The target was 5-formyltetrahydrofolate cyclo-ligase from Maricaulis, or possibly one domain of it.

Target sequence: MPSPDPKSELRRRLLAARRTAAQARPDGAVKLVHHWPADLLVVNRVIAAYRPLPGEMDPGPLMRMLVAAGARLALPVMPEGEGGLSFHAYADGDSLERRRFGVEEPLREAAEVRPDIVLVPLVGADLAGNRLGFGKGYYDRTLQALRRTGAVLAIGLAYAEQVLETLPAEPHDERLDAVLTDVEFLGISSQPD

Starting minibinder: MDRRELRREFLQLIQLIAKAIYSWRADGGPDNAEDIEIIKEFEKTIKKYLKNPKNPDNREERRELLRSLRRQRKRLSKLRKRRRKKKR

The two are predicted to dock like this:
Amino acid sequence: MPSPDPKSELRRRLLAARRTAAQARPDGAVKLVHHWPADLLVVNRVIAAYRPLPGEMDPGPLMRMLVAAGARLALPVMPEGEGGLSFHAYADGDSLERRRFGVEEPLREAAEVRPDIVLVPLVGADLAGNRLGFGKGYYDRTLQALRRTGAVLAIGLAYAEQVLETLPAEPHDERLDAVLTDVEFLGISSQPD
Amino acid sequence: MDRRELRREFLQLIQLIAKAIYSWRADGGPDNAEDIEIIKEFEKTIKKYLKNPKNPDNREERRELLRSLRRQRKRLSKLRKRRRKKKR
């Protein structure tokens, strides 16, 4: 019998915790609004969000508040080959195209934009900004490419139970700058406290 | 107060008001015409600003917008206090 991959076991545990939290707190997505930092100004910023897969923290309520505060939104489009996600302008009511795994994407003719802030879906995060996803590497490649051309703020969205003290991490993985949960905003610092 | 400080205060107030309104909607509001009117006034002010991404050119119009936003913030603060009292 093959031994379980430690990351696979951790993913299963974190996905179960996420499911339990989502069921226990149906208003969790709305709590993201409360915990968004007041001094993280978003006017005229481009914020890349996502259309949540089943079980993922839903950024919808947060997106509505951010637009009301003057942000512009973008949504990801999967690459046709290898590579990272591209982000295309999105406004409420714009046409979406259902793609692989049921994910809704903006039409490719929507303008491609460079985000200032990327909201990142995840399975798990830790206090150092490491992130556990489904192992496909789209956000790691995306953040790597964006950070080569300028500053970008990567904020993971999660239920509090998806945040651990530590995660197994590769030295080359792209880190989050913060994690926003239904109970708090966790800024990640690279400097000693 | 110089133009940079006015602009930053204006942007900070916009975001604080947006947070308050959308947190309030999450808590089951608004449920009356007065509260709905506060939200409409905020949305109208924000749309006016976003439609013209430069702040209004003259200083008096900028001051009027700041006063309007400060009034809206005060009204929202009073409503939050009333809702907390009801929960006790």

Every structure and binding outcome described here was computed, and none was measured.

## Round 1: R75D

R75D was annotated as affinity-neutral in the prediction, and the starting design remained the incumbent, the best design so far. Position 75 lay on the binder's third helix, where neither arginine nor aspartate kept contact with the target. That probably explained why a full reversal of charge was tolerated. Elsewhere, binder I14 slipped off target A69 at no evident cost.

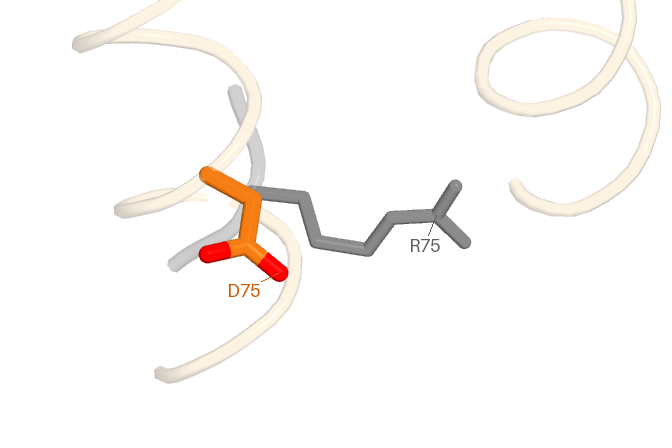
R75D, with no target residue near enough to draw; in the close-ups the old side chain is gray, the new one orange and the target's residues blue. These views use one predicted model apiece and draw its polar contacts as dashes; only those that persist from model to model count as bonds in the text.

## Round 2: Y22V

For Y22V the predicted call was better, and the variant became the incumbent. On the binder's first helix, the tyrosine had rested against target R64, M65 and A68. Valine gave up A68, kept the others and added V33 and P61. A compact nonpolar side chain seemed to fit among these helical residues better than a long aromatic one.

The neighbors adjusted too. Binder K19 gained target V33 and W36, and binder L11 gained target L41. Binder Q12 left L41, and Q15 lost its hydrogen bond to the backbone of target A38.

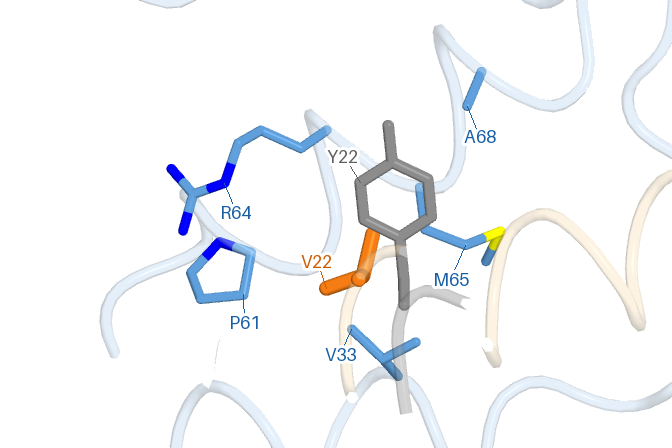
Y22V with target V33, P61, R64, M65 and A68.

## Round 3: Q12H

Modeling suggested that, upon Q12H, the binder lost affinity for the target, so the change was dropped. The first-helix glutamine had only grazed the target loop at A38, D39 and L41. Histidine settled against A38, while binder K19 moved from target W36 to H34. The stiffer ring may have suited this loop less well, but the contacts gave no clear reason for the loss.

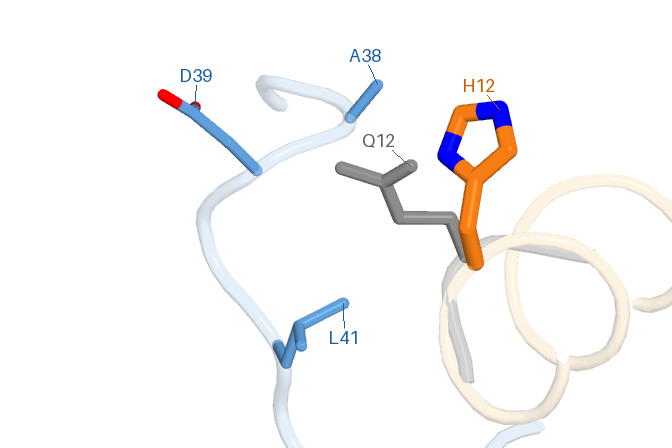
Q12H beside target A38, D39 and L41.

## Round 4: A18L, S23F and I46N

The variant carrying A18L, S23F and I46N was predicted to bind more weakly than the incumbent and was discarded. Binder A18 had nestled against target M65, A68 and A69, whereas leucine only brushed the two alanines. F23 reached target V30 and H34, where serine had merely skimmed V30. On the second helix, N46 lost the isoleucine's light touch on target A68.

Binder V22 also came away from target P61 and R64, and I14 from A69, although Q12 gained target D39. A bulkier residue 18 could have propped the helices apart, but its effect was not isolated.

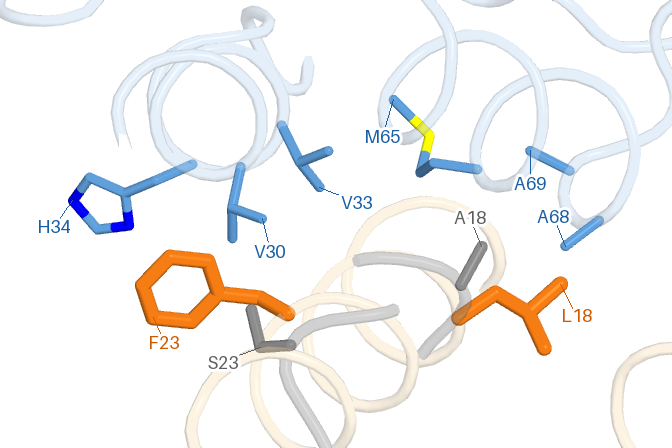
A18L and S23F with target V30, V33, H34, M65, A68 and A69.

## Round 5: V22I and Y49L

The computed annotation for V22I with Y49L was affinity-reducing, and neither was kept. I22 met the same target residues as valine: V33, P61, R64 and M65. On the binder's second helix, Y49 had leaned on target V43, and the shorter leucine no longer did. Binder K19 traded packing against target W36 for contact with H34, including a backbone hydrogen bond. The missing tyrosine contact was a plausible cause, though crowding by isoleucine could not be excluded.

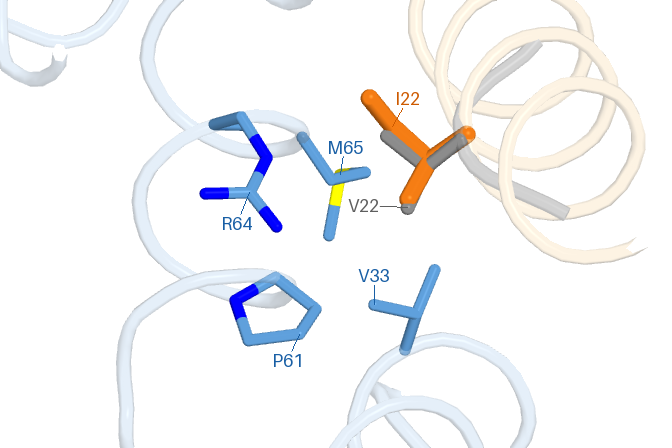
V22I among target V33, P61, R64 and M65.

## Round 6: F42Q and K85R

F42Q with K85R drew a predicted call of far worse, and the incumbent stood. The variant could not be placed reliably on the target, so its contacts were unknown. F42, on the binder's second helix, had covered target A68, while K85, on the third, had been clear of the interface. Replacing an aromatic ring with a polar amide over a nonpolar spot seemed the likelier cause.

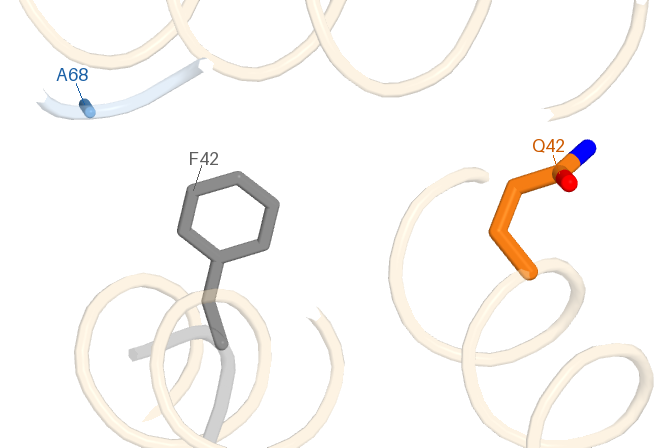
F42Q near target A68, with the variant laid onto the earlier design's pose.

## Round 7: R8Q, K19Q and F42R

With R8Q, K19Q and F42R, modeling suggested a large loss of affinity, and the set was rejected. Binder Q8 grazed target L41 as arginine had. Q19 preserved the lysine's contacts with target V33 and M65 and its hydrogen bond to the W36 backbone. It added a bond to the V33 backbone but stopped packing against W36.

Binder R42 lost the phenylalanine's hold on target A68, and I14 left A69. New contacts from binder Q12 to target L41 and from L16 to A38 did not compensate. As in round 6, a polar residue 42 accompanied a steep decline, suggesting a need for hydrophobic bulk there.

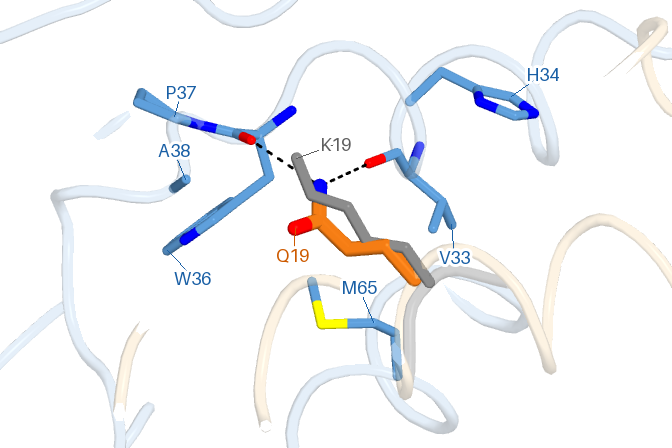
K19Q with target V33, H34, W36, P37, A38 and M65.

## Round 8: R8I, I14G and K19I

As a variant of the incumbent, the design with R8I, I14G and K19I was a much weaker predicted binder and went no further. No dependable complex emerged, leaving only the old contacts to reason from. Binder R8 had lightly touched target L41, I14 had lain against A69, and K19 had combined nonpolar contacts with a hydrogen bond to the W36 backbone. An isoleucine side chain cannot donate such a bond, and glycine both removes packing surface and tends to destabilize a helix. Either could have contributed.

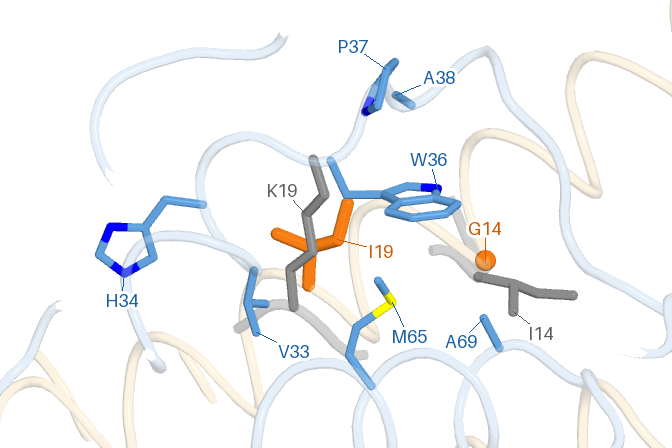
K19I and I14G with target V33, H34, W36, P37, A38, M65 and A69.

## Round 9: R8F, L11A and E43A

R8F, L11A and E43A were jointly annotated as affinity-reducing in the model and were not adopted. Binder F8 sat more firmly against target L41 than arginine had, but shortening the first-helix L11 to alanine surrendered L41 and left only V43. On the second helix, A43 lost the glutamate's faint contact with target D94. Binder Q12 gained target L41, and K19 stopped packing against W36. An aromatic ring on the exposed leucine thus did not ensure a gain, though no single change could be blamed.

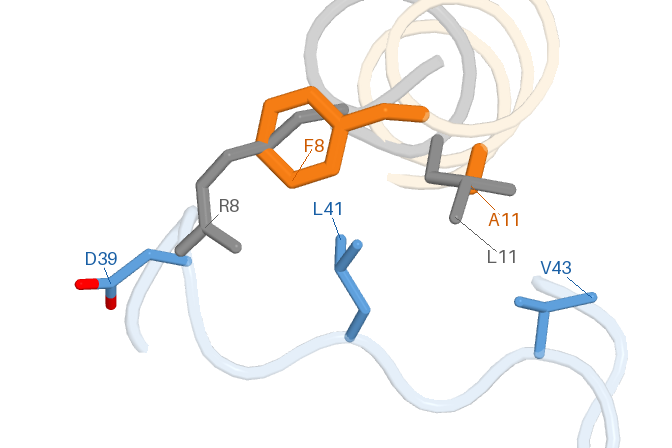
L11A and R8F beside target D39, L41 and V43.

## Round 10: N32P, I46V and E61D

The predicted call on N32P, I46V and E61D was far worse, leaving the incumbent in place. The binder's position on the target became uncertain. Of the original residues, only I46 had touched the target, lightly, at A68. N32 lay in a binder loop and E61 on the third helix. Proline restricts the backbone, and valine and aspartate favor helices less than the residues they replaced, so the binder's own fold may have suffered.

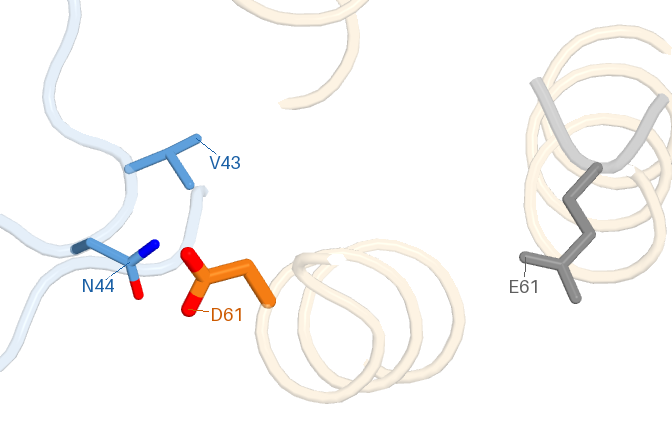
E61D near target V43 and N44, with the variant laid onto the earlier design's pose.

## Round 11: A26Y, S68L and R75D

Modeling suggested that the binder gained affinity upon A26Y, S68L and R75D, and all three entered the new incumbent. On the first helix, A26 had reached only target V30. Tyrosine extended to P61 and R64 as well and formed a hydrogen bond with R64, a good match for a residue offering both a nonpolar ring and a hydroxyl. Binder K19 shifted its packing from target W36 to H34.

Binder positions 68 and 75, on the third helix, stayed off the target, and R75D alone had been neutral in round 1. The tyrosine was therefore the likeliest source of the gain, although L68 might have helped by stabilizing its helix.

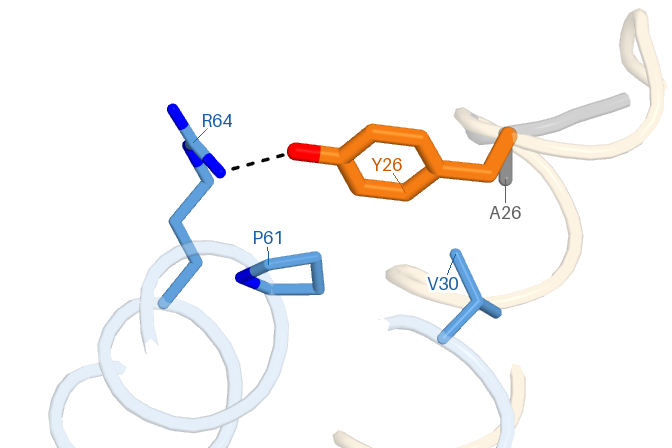
A26Y with target V30, P61 and R64.

## Round 12: R8K

The R8K variant was expected to be a weaker binder than the incumbent and was set aside. By this stage binder R8 lay properly against target L41, which lysine only skimmed. Farther along the helix, binder V22 lost target P61. Since the charge was unchanged, the difference probably came from arginine's longer reach and flat guanidinium group.

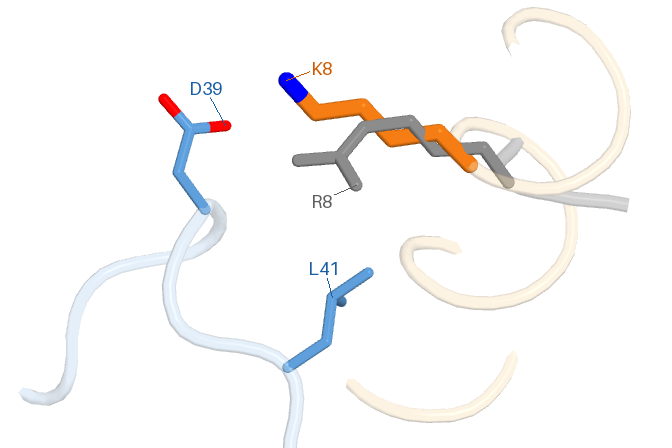
R8K beside target D39 and L41.

## Round 13: R8A, I14V and K19I

The predicted annotation for R8A, I14V and K19I was affinity-reducing, and the incumbent was retained. Binder A8 scarcely reached target L41, and V14 fell short of A69. I19 still met target V33 and M65 but lost H34, along with the lysine's hydrogen bonds to the H34 and W36 backbones. Binder V22 also left target P61.

New contacts joined binder Q12 to target D39 and binder R25 to target R64, and binder D27 hydrogen-bonded to target H34. These apparently could not offset the losses at the three changed positions.

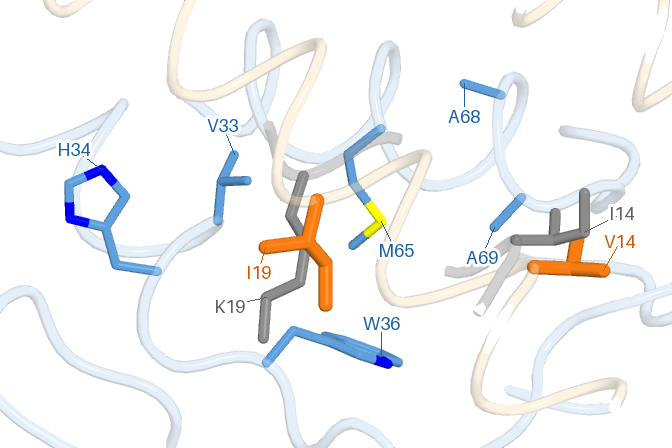
K19I and I14V with target V33, H34, W36, M65, A68 and A69.

## Round 14: L11A and R25E

For L11A with R25E the computed call was better, and both were carried into the incumbent. On the first helix, R25 had made no lasting contact with the target, whereas glutamate formed a salt bridge with target R64. A likely repulsion between like charges had become an attraction.

Binder A11 retained only a trace of the leucine's contacts with target L41 and V43, and the same change had been part of a losing set in round 9. The salt bridge was the more persuasive explanation, although R25E was never tested alone.

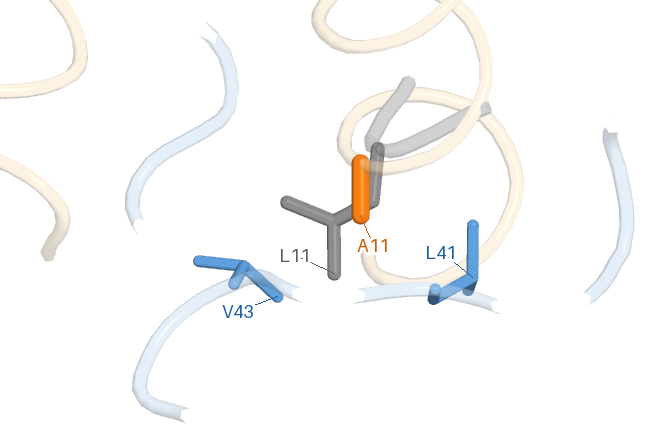
L11A beside target L41 and V43.

## Round 15: Q12L and P30E

Upon Q12L and P30E, the binder lost much of its modeled affinity, and both changes were abandoned. L12 kept the glutamine's contact with target L41 and added D39, placing a nonpolar group beside an acidic residue. Binder position 30, in a loop, stayed away from the target. Binder A11 gained target L41 and Q15 regained its bond to the A38 backbone, but binder I46, by now seated against target A68, came off it. Shielding D39 from water or losing the proline's rigidity might have been costly, though the contacts hardly accounted for so large a drop.

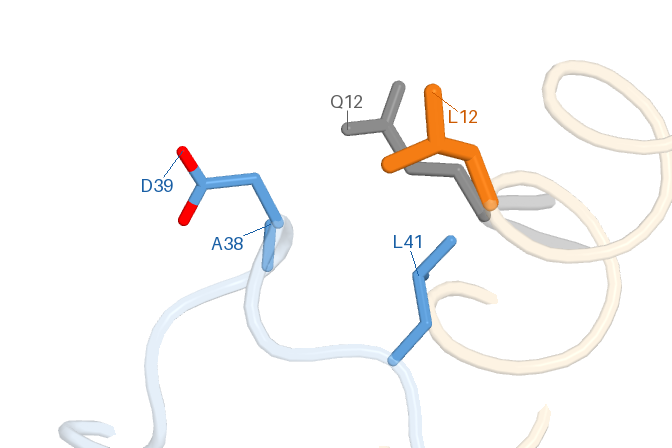
Q12L beside target A38, D39 and L41.

## Round 16: A33R, P53A and K54R

Relative to the incumbent, the variant with A33R, P53A and K54R was predicted to be a far weaker binder and was not kept. None of these binder positions, 33 on the second helix and 53 and 54 in the following loop, engaged the target before or after. Even so, binder I46 lost target A68, while on the third helix E64 hydrogen-bonded to target N44 and L68 met G70. This suggested that the helices had shifted, perhaps because the loop had lost its proline.

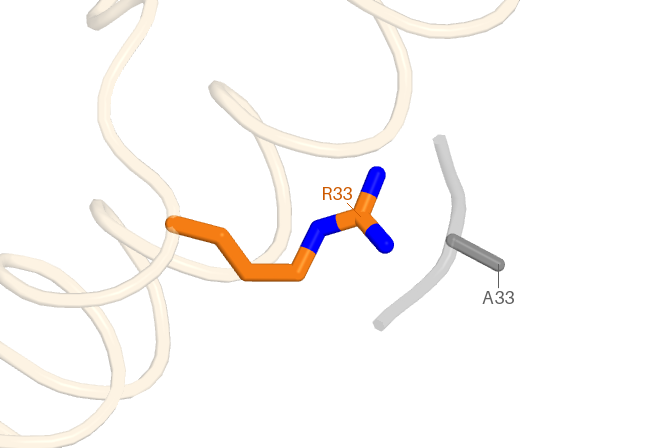
A33R, with the old binder laid onto the new pose and no target residue near enough to draw.

## Round 17: L13G and R82K

L13G with R82K was annotated as strongly affinity-reducing in the prediction, so the incumbent held. Neither binder position contacted the target in either design. Again binder I46 left target A68 and the third helix made new contacts, L68 with target G70 and Q72 through a hydrogen bond to the A68 backbone. Glycine in the main binding helix may have loosened the fold, which seemed more likely than an effect of the conservative R82K.

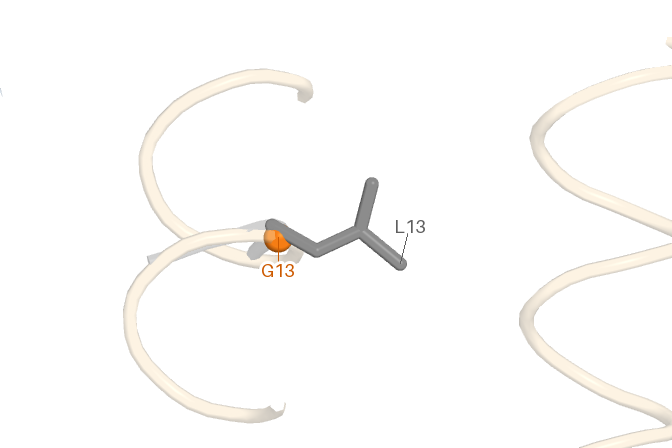
L13G, with no target residue near enough to draw.

## What the predictions favored

The best design was the incumbent from round 14, carrying L11A, Y22V, R25E, A26Y, S68L and R75D. It was predicted to bind far better than the starting design, with a confidently modeled interface.

Final sequence: MDRRELRREFAQLIQLIAKAIVSWEYDGGPDNAEDIEIIKEFEKTIKKYLKNPKNPDNREERRELLRLLRRQRKDLSKLRKRRRKKKR

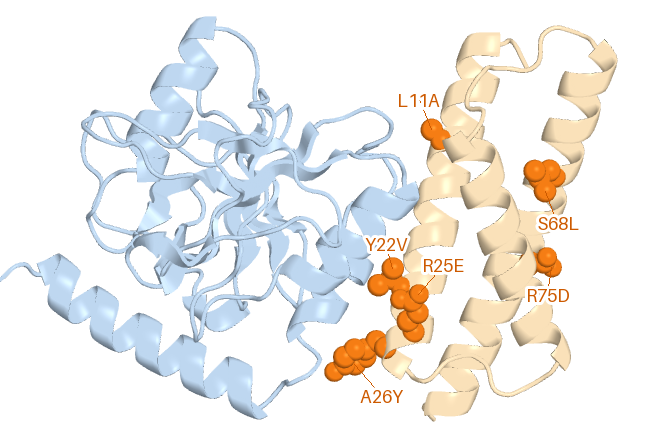
The whole final complex, with the target pale blue, the binder pale orange and the side chains that differ from the start as orange spheres.

The binder's first helix carried most of the interface. Against the target's helical surface, the predictions favored compact nonpolar residues: A18 at target M65, A68 and A69, V22 at P61, R64 and M65, and I14 at A69. Beside them, they favored an acidic residue 25 to pair with target R64 and a tyrosine at 26, which in the final model lay against target D27 and V30.

Along the target loop and the adjoining helix, the preference was for long polar side chains that could also pack. Binder R8 and Q12 rested against target L41. Q15, never varied, hydrogen-bonded to the backbones of target P37, L40 and V42, and K19 to those of H34 and W36. On the binder's second helix, hydrophobic I46 and L50 covered target A68 and G70, and F42 appeared worth preserving although it was not among the final contacts.

The predictions disfavored a return to tyrosine at binder position 22 and the replacement of R8 or Q12. With less certainty, because the changes came in groups, they also disfavored bulk at 18, a smaller residue at 14, loss of the lysine at 19, and polar residues at 42 or 46. Even away from the interface, the predictions favored keeping glycine out of the binding helix and leaving the binder's loops, with their prolines, as they were.